# Fitting a minibinder to a DUF1579 domain

How do you cover a patch of greasy side chains when charged and polar groups lie right beside it? Nonpolar surfaces gain from being shielded from water, while a polar group that loses its water needs a new partner. That is the problem posed by our site, a stretch of strands and loops on a DUF1579 domain-containing protein from Actinomycetes.

Here is the target: MNDFDFLVGTWDVINRWRRDFIDESAEWMEEFPSVLTSTSHLENRANFSECIYPTRGFSAITLRFYDPKTELWSDYWASQRHPGVIAAPVVGRIEDGRGEFHGADVQDGVPVKVRFIWSDITANSAEWEQAMSVDAGKTWITNWTSSLRRHS

And here is our starting binder, 63 residues long: MKEKYLVVMYDKRDGEIYLDIVEAKNFKEAAEEMFKKYAPGEDEENYEILLVNLDKSMKLYKI

The predicted pose of the binder on its target:
Amino acid sequence: MNDFDFLVGTWDVINRWRRDFIDESAEWMEEFPSVLTSTSHLENRANFSECIYPTRGFSAITLRFYDPKTELWSDYWASQRHPGVIAAPVVGRIEDGRGEFHGADVQDGVPVKVRFIWSDITANSAEWEQAMSVDAGKTWITNWTSSLRRHS
Amino acid sequence: MKEKYLVVMYDKRDGEIYLDIVEAKNFKEAAEEMFKKYAPGEDEENYEILLVNLDKSMKLYKI
């Protein structure tokens, strides 16, 4: 239930996107900054993040909810780039400074599996990545990485 | 006049989550619509509601 306690606060983030999220040969784009602010809600059963991407001109949110029956978190993302749209959740947990979350989505009209990995979590730093699979989880294309440093 | 709200309604008793996009004039109307849809006739004290205006600031509201 305390999986996202580390995230509470404000973070400077360096991001990289692959130019095409489902083409493993696509180049990585120039890195770009974001600011992540996270707060805890519902007696530690919810976590909310606001992500501001100043060089890309948009904001996004993540809402994370803990299910006591499964002991897993569901992670929902919405972006101003796609108003009125919320993605299907990725589901998982964080244990011992690492977590894998899995879900499904549609990328450029293609059904994909989605994987998030949180890793190398400390009091003042963390690593995050997103990958997608177009072959039902047989191979994975990492397409977004974020390096977080606490901005206390 | 109406804007899209992401609304999450949380049942404090069993941890059930209801999530929807509601078109409403303000966050109070959005919460009322959500409650009517997912918890008609229930005691409001059993639920907490979180809202985000997806068309504007994307700030979190809690009821």

All the structures and binding outcomes we discuss come from computation, and none from measurement. A script picks the mutations, always in the binder. Each candidate is built on the current lead and compared with it, beginning with the starting design.

## Leu6Arg + Ile17Val

Leu6, on the binder's first strand, rests against the target's Leu63 and Ile86. Ile17, on the second strand, meets target Phe65.

This candidate is predicted to bind worse, and we set it aside. It has no reliable placement on the target, so we cannot read its contacts. Putting a charge among nonpolar groups is plausibly costly, but the shorter valine could also contribute.

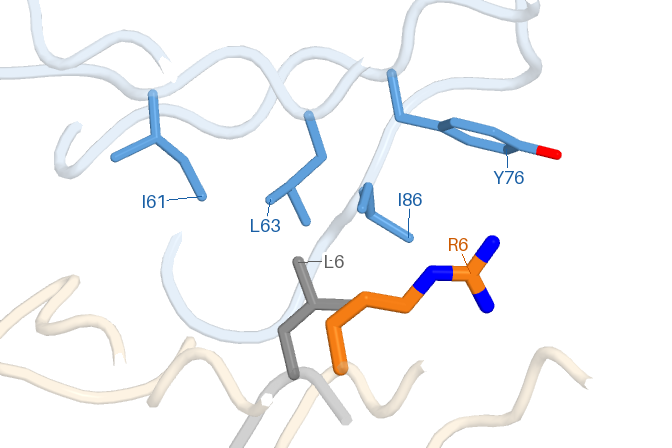
Leu6Arg near target Leu63, Tyr76 and Ile86, with the old side chain in gray, the new one in orange and target residues in blue. Here and below, any dashes link polar atoms that lie close in one sampled model; a bond that most other predictions lack is treated as absent in the text.

## Lys4Ser

Lys4, also on the first strand, lies against Gly84 in a target loop.

The modelled interface is about as good as before, so the lead stands. Serine makes no lasting contact. Binder Leu19 picks up target Phe65, while binder Leu6 loses target Leu63 and binder Tyr10 loses its hydrogen bond to target Arg45. The lysine's own contact seems dispensable.

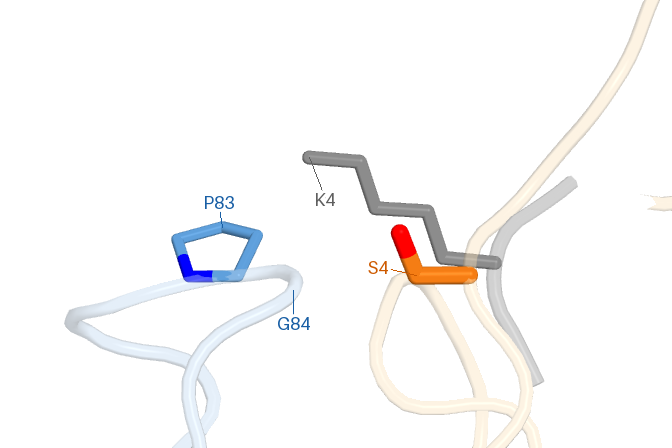
Lys4Ser beside target Pro83 and Gly84.

## Glu16Asp + Ile21Asn

On the second strand, Glu16 forms a salt bridge with target Lys69, and Ile21 touches target Gly84.

Predicted binding hardly changes, and neither mutation is kept. Aspartate preserves the salt bridge despite its shorter reach, and asparagine only grazes target Gly84 and Ile86. Both positions appear to have some latitude.

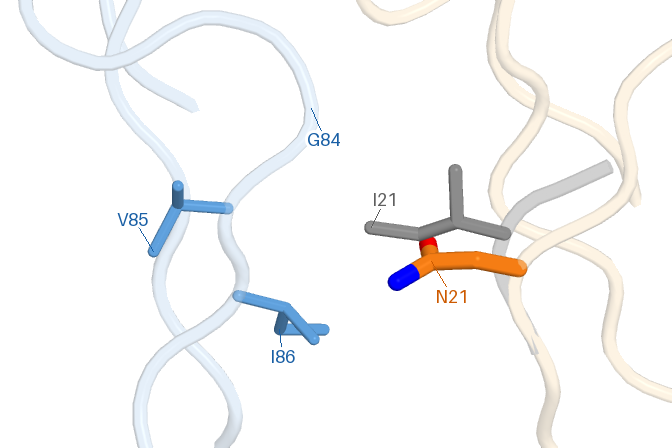
Ile21Asn near target Gly84, Val85 and Ile86.

## Ser57Thr + Leu60Met

Both positions sit in the loop after the binder's third strand. Ser57 just brushes target Glu50, while Leu60 leans on target His41 and Phe48.

The modelled interface deteriorates, and we drop the pair. Threonine finds no steady partner. Methionine keeps Phe48 and forms a backbone hydrogen bond to Glu50, but gives up His41. Among other shifts, binder Glu16 loses its salt bridge and binder Leu54 leaves target Gly84, so the cost may be spread across the interface.

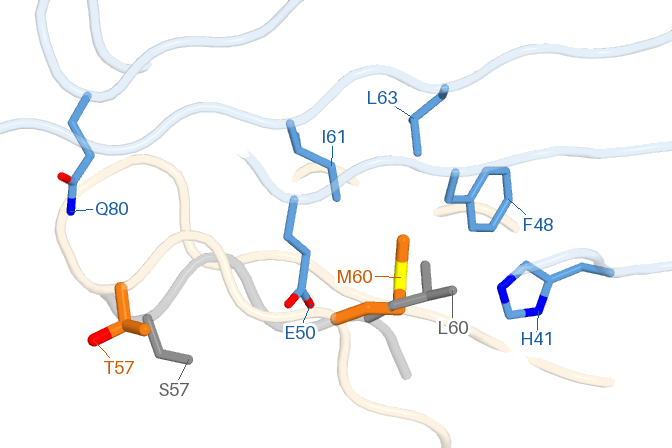
Ser57Thr + Leu60Met with target His41, Phe48, Glu50 and Gln80.

## Lys4Met + Ser57Ala

Here we replace the lysine lying against target Gly84 and the serine skimming target Glu50.

The result is predicted to bind far worse and is discarded. No dependable pose emerges. Such light original contacts do not explain so large a loss, and we cannot tell which mutation is responsible.

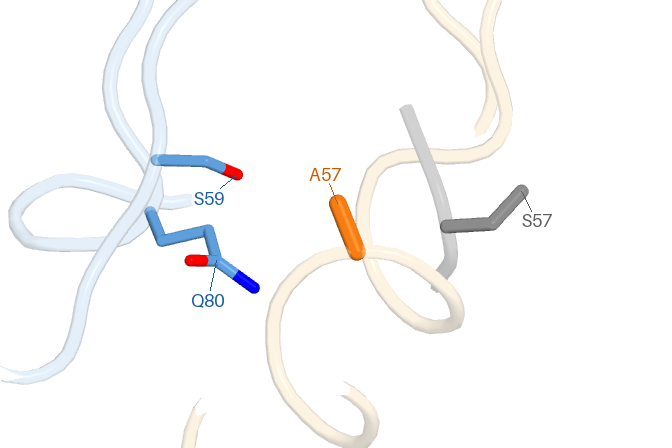
Ser57Ala near target Ser59 and Gln80.

## Tyr10Leu + Met58Leu

Tyr10, on the first strand, contacts target Leu42 and Arg45 and hydrogen-bonds to the arginine. Met58, in the loop, nestles against target Ala60, Ile61, Ala78, Ser79 and Gln80.

The modelled interface improves, and this candidate becomes the current lead. Leu10 touches target Leu42 and Glu43, while Leu58 keeps the methionine's neighbours. Binder Val8, Ile17 and Leu19 gain contacts with target Leu42, Arg45 and Phe65, respectively. Leucine may fill the hollow at position 58 with less flexibility to surrender, though the credit belongs to the pair.

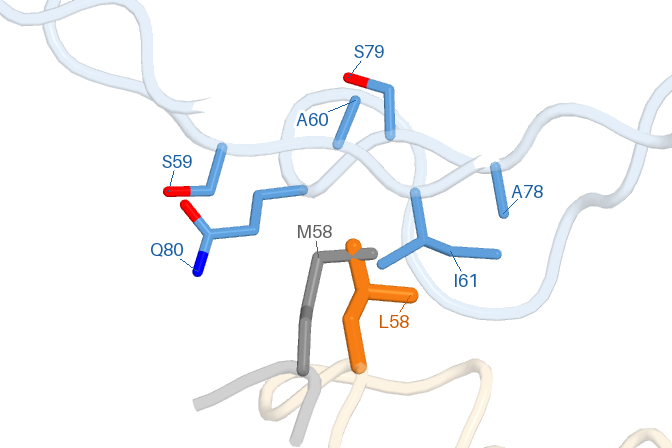
Met58Leu among target Ala60, Ile61, Ala78, Ser79 and Gln80.

## Lys4Arg + Glu48Gly

In the current lead, Lys4 touches target Gly84 and hydrogen-bonds to its backbone. Glu48, on the third strand, lies against target Leu42, close to the like charge of target Glu43.

Predicted binding falls sharply, so the lead stays. The complex has no trustworthy arrangement to inspect. Glycine removes a possible repulsion, but it also removes packing and tends to destabilize strands. That could explain the loss, although the arginine may share the blame.

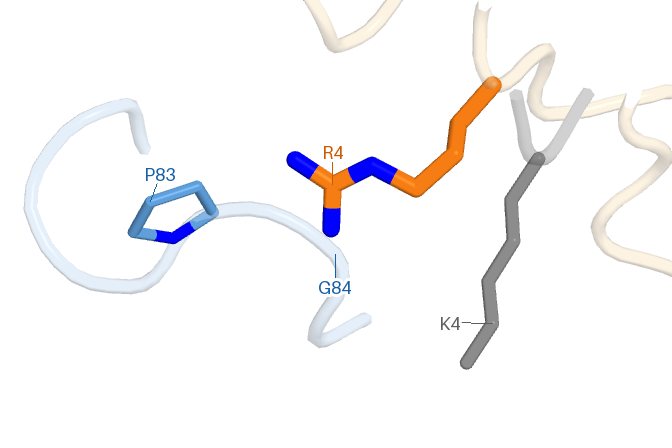
Lys4Arg beside target Pro83 and Gly84.

## Val8Asn + Glu48Ile

Val8 on the first strand and Glu48 on the third both touch target Leu42.

This pair is predicted to bind worse and goes no further. Asn8 contacts target Leu42 and Phe65, Ile48 contacts target Leu42 and Glu43, and binder Leu54 slips off target Gly84. An amide between nonpolar side chains may lose water without finding a replacement partner, but neither mutation is tested alone.

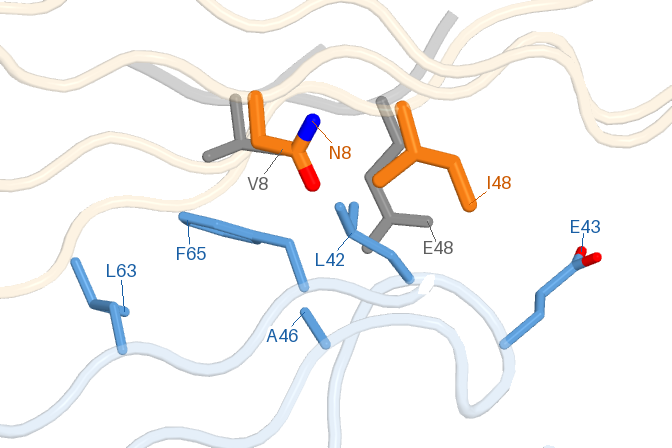
Val8Asn + Glu48Ile near target Leu42, Glu43 and Phe65.

## Leu50Arg

The binder's Leu50, on the third strand, sits against target His41 and Leu42.

With arginine here, the modelled interface deteriorates, and we keep leucine. Arg50 retains both neighbours, reaches target Phe48 and hydrogen-bonds to His41, while binder Leu60 loses its contact with that histidine. The new bond probably fails to repay the cost of partly burying a charge.

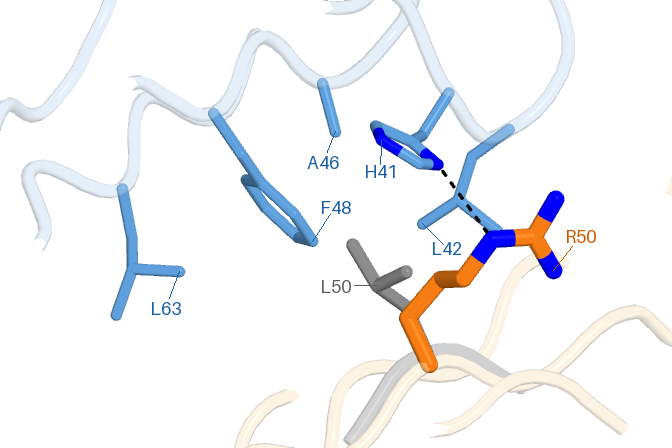
Leu50Arg with target His41, Leu42 and Phe48.

## Leu6Phe + Leu19Lys

Leu6 touches target Leu63 and Ile86. On the neighbouring strand, Leu19 touches target Phe65 and Tyr76.

Together these mutations are predicted to bind better, and both enter the current lead. Phe6 keeps the leucine's partners and extends to Phe65 and Tyr76. Lys19 still lies against those rings, though binder Val8 loses target Leu42. The phenyl ring likely covers the nonpolar patch more fully, while lysine can offer its hydrocarbon stem and leave its charge in water. We cannot separate their contributions.

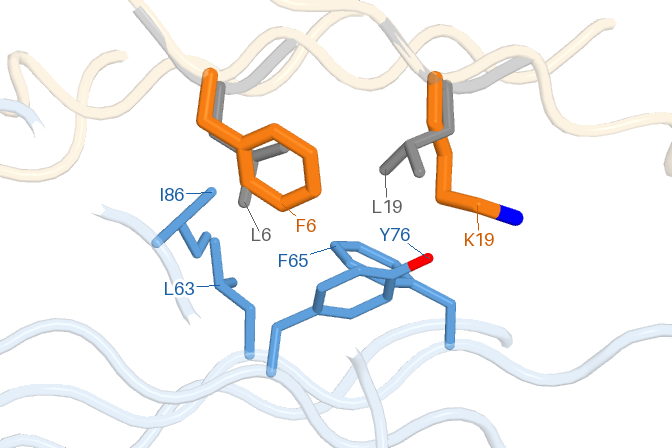
Leu6Phe + Leu19Lys against target Leu63, Phe65, Tyr76 and Ile86.

## Tyr38His

Tyr38 belongs to the binder's helix and has no persistent contact with the target.

We see essentially no change in predicted binding, and tyrosine stays. Histidine makes no steady contact either, which presumably explains the indifference.

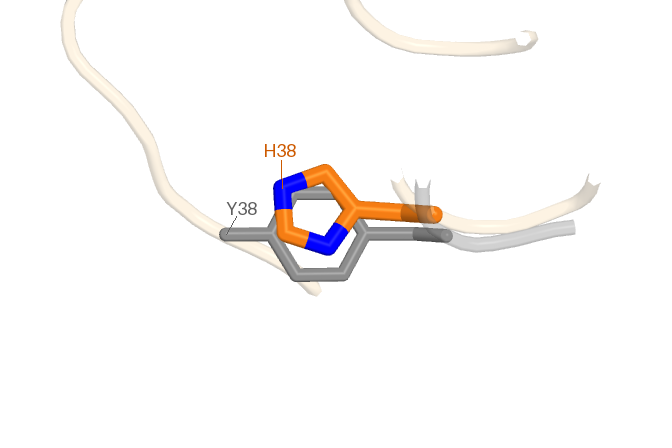
Tyr38His, with no target residue close enough to be drawn.

## Ile17Met

In the current lead, Ile17 on the second strand touches target Arg45.

The modelled interface improves, so methionine is carried forward. Met17 keeps Arg45 and also reaches target Leu42 and Phe65. Because this mutation comes alone, we can assign it the gain. Its longer, unbranched side chain probably spans a gap that isoleucine cannot.

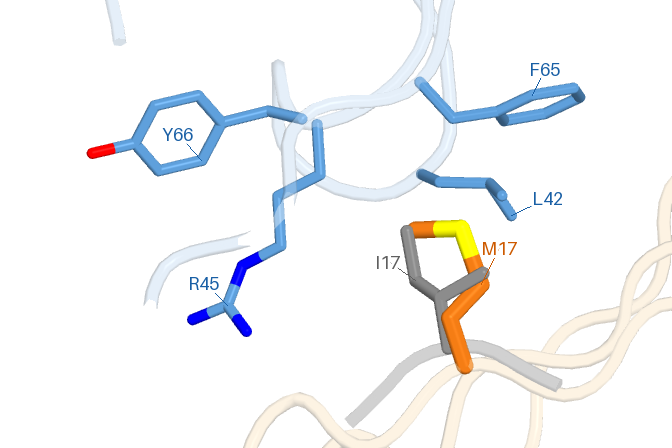
Ile17Met among target Leu42, Arg45, Phe65 and Tyr66.

## Leu10Tyr + Ser57Asp

Leu10 now contacts target Leu42, and Ser57 in the loop has no steady partner.

This candidate is predicted to bind better and takes over as the current lead. Tyr10 lies against target Leu42, Glu43 and Arg45, with a hydrogen bond to Glu43, whereas Asp57 only brushes target Gln80. Binder Asp55 gains a hydrogen bond to the backbone of target Gly84, and binder Lys59 a salt bridge with target Glu50, though some packing is lost elsewhere.

Notice that removing this tyrosine and restoring it have each accompanied a predicted gain. Its value may depend on its surroundings, or the partner mutations may be doing the work.

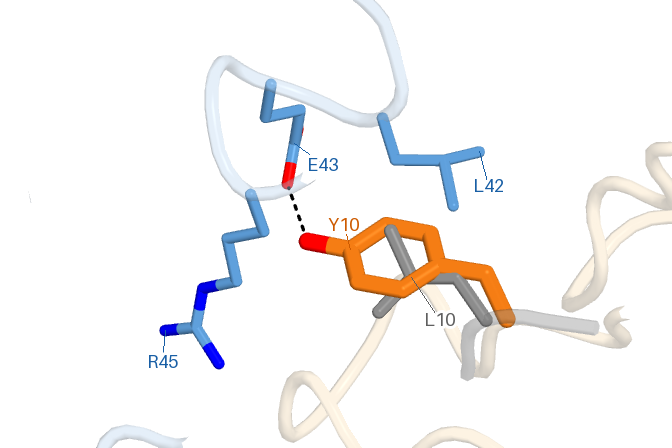
Leu10Tyr beside target Leu42, Glu43 and Arg45.

## Met17Thr

Met17 spans target Leu42, Arg45 and Phe65.

Threonine in its place is predicted to bind worse, so methionine remains. Thr17 holds no steady contact with the target. A short, partly polar side chain apparently cannot cover the distance.

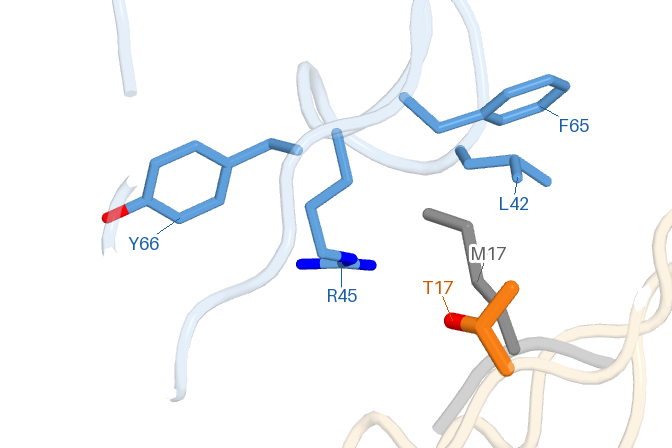
Met17Thr near target Leu42, Arg45 and Phe65.

## Asp14Trp + Met17Ile

Asp14, in the loop between the first two strands, grazes target Arg45. Met17 is packed against that arginine and target Leu42 and Phe65.

The modelled interface deteriorates, and both mutations are dropped. Tryptophan finds no lasting partner despite its size. Isoleucine merely skims the methionine's neighbours and target Tyr66, and binder Lys59 loses its salt bridge. This fits a need for reach at position 17, though the tryptophan may add its own cost.

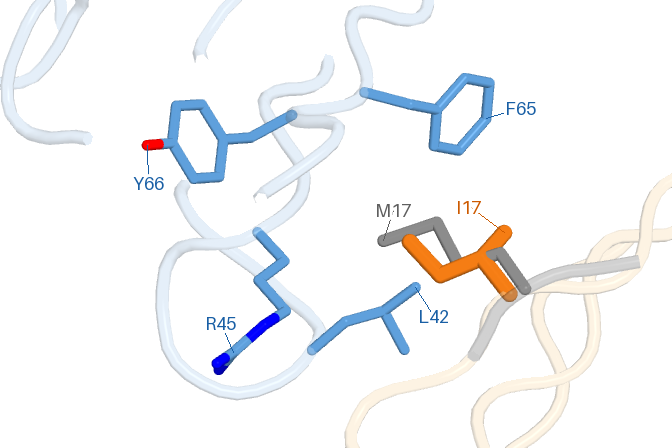
Met17Ile near target Leu42, Arg45, Phe65 and Tyr66.

## Asp55Asn

Asp55, in the loop after the third strand, hydrogen-bonds to the backbone of target Gly84.

Predicted binding holds about level, and the lead is unchanged. Asparagine loses the bond and only lightly touches target Pro83 and Gly84. Perhaps water competes well for that bond, leaving it little net value.

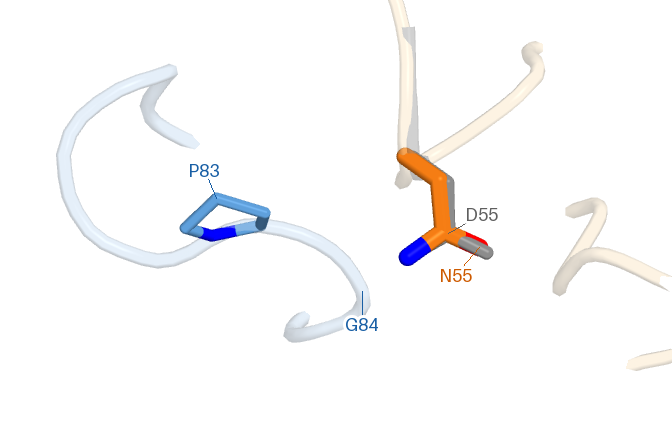
Asp55Asn beside target Pro83 and Gly84.

## Ile21Gln + Asp55Asn

Ile21, on the second strand, now rests on target Ile86, while Asp55 has its bond to target Gly84.

The modelled interface neither improves nor deteriorates appreciably, so we adopt neither mutation. Glutamine keeps the Ile86 contact, and asparagine again just brushes target Pro83 and Gly84. Position 21 seems exposed enough to accept a polar side chain.

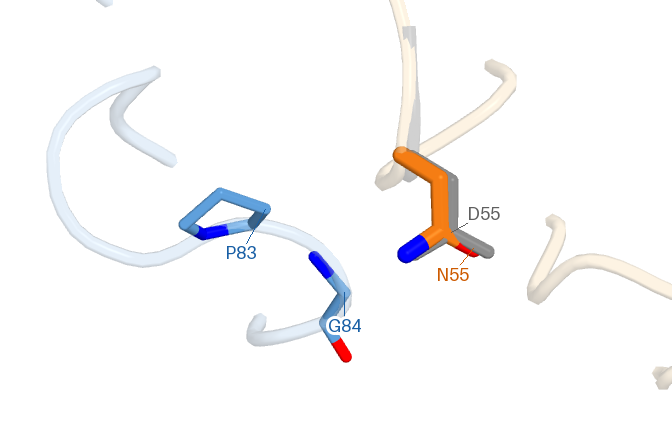
Asp55Asn near target Pro83 and Gly84.

## What this target wants

The best design overall is the lead produced by Leu10Tyr + Ser57Asp: MKEKYFVVMYDKRDGEMYKDIVEAKNFKEAAEEMFKKYAPGEDEENYEILLVNLDKDLKLYKI

It differs from the start by Leu6Phe + Ile17Met + Leu19Lys + Ser57Asp + Met58Leu, with position 10 back at tyrosine. It is predicted to bind far better than the starting design, and its interface is modelled with confidence.

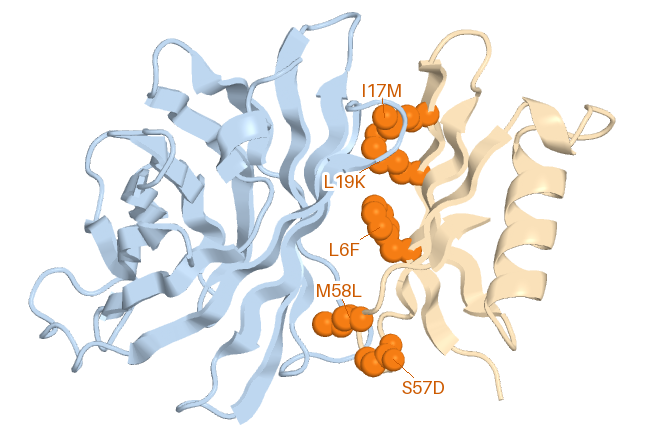
The whole final complex, with the target in pale blue, the binder in pale orange and side chains that differ from the start as orange spheres.

The predictions favor a largely nonpolar centre. On the binder, that means an aromatic ring at position 6 over target Leu63, Phe65, Tyr76 and Ile86, with valine at 8 and the stem of Lys19 alongside. The clearest preference is for a long, flexible, nonpolar side chain at 17, reaching target Leu42, Arg45 and Phe65. Binder leucines cover the rest: 50 on target Leu42, 58 by target Ile61 and Ala78, and 60 on target His41 and Phe48.

Around this centre, the favored design pairs binder Tyr10 with target Glu43, binder Glu16 with target Lys69, and binder Lys59 with target Glu50. Binder positions 21, 38 and 55 tolerate the substitutions tried.

The predictions argue against arginine at binder position 50 and short, branched side chains at 17. Less certainly, because they appear only in pairs, they discourage a charge at 6, an amide at 8 and glycine at 48.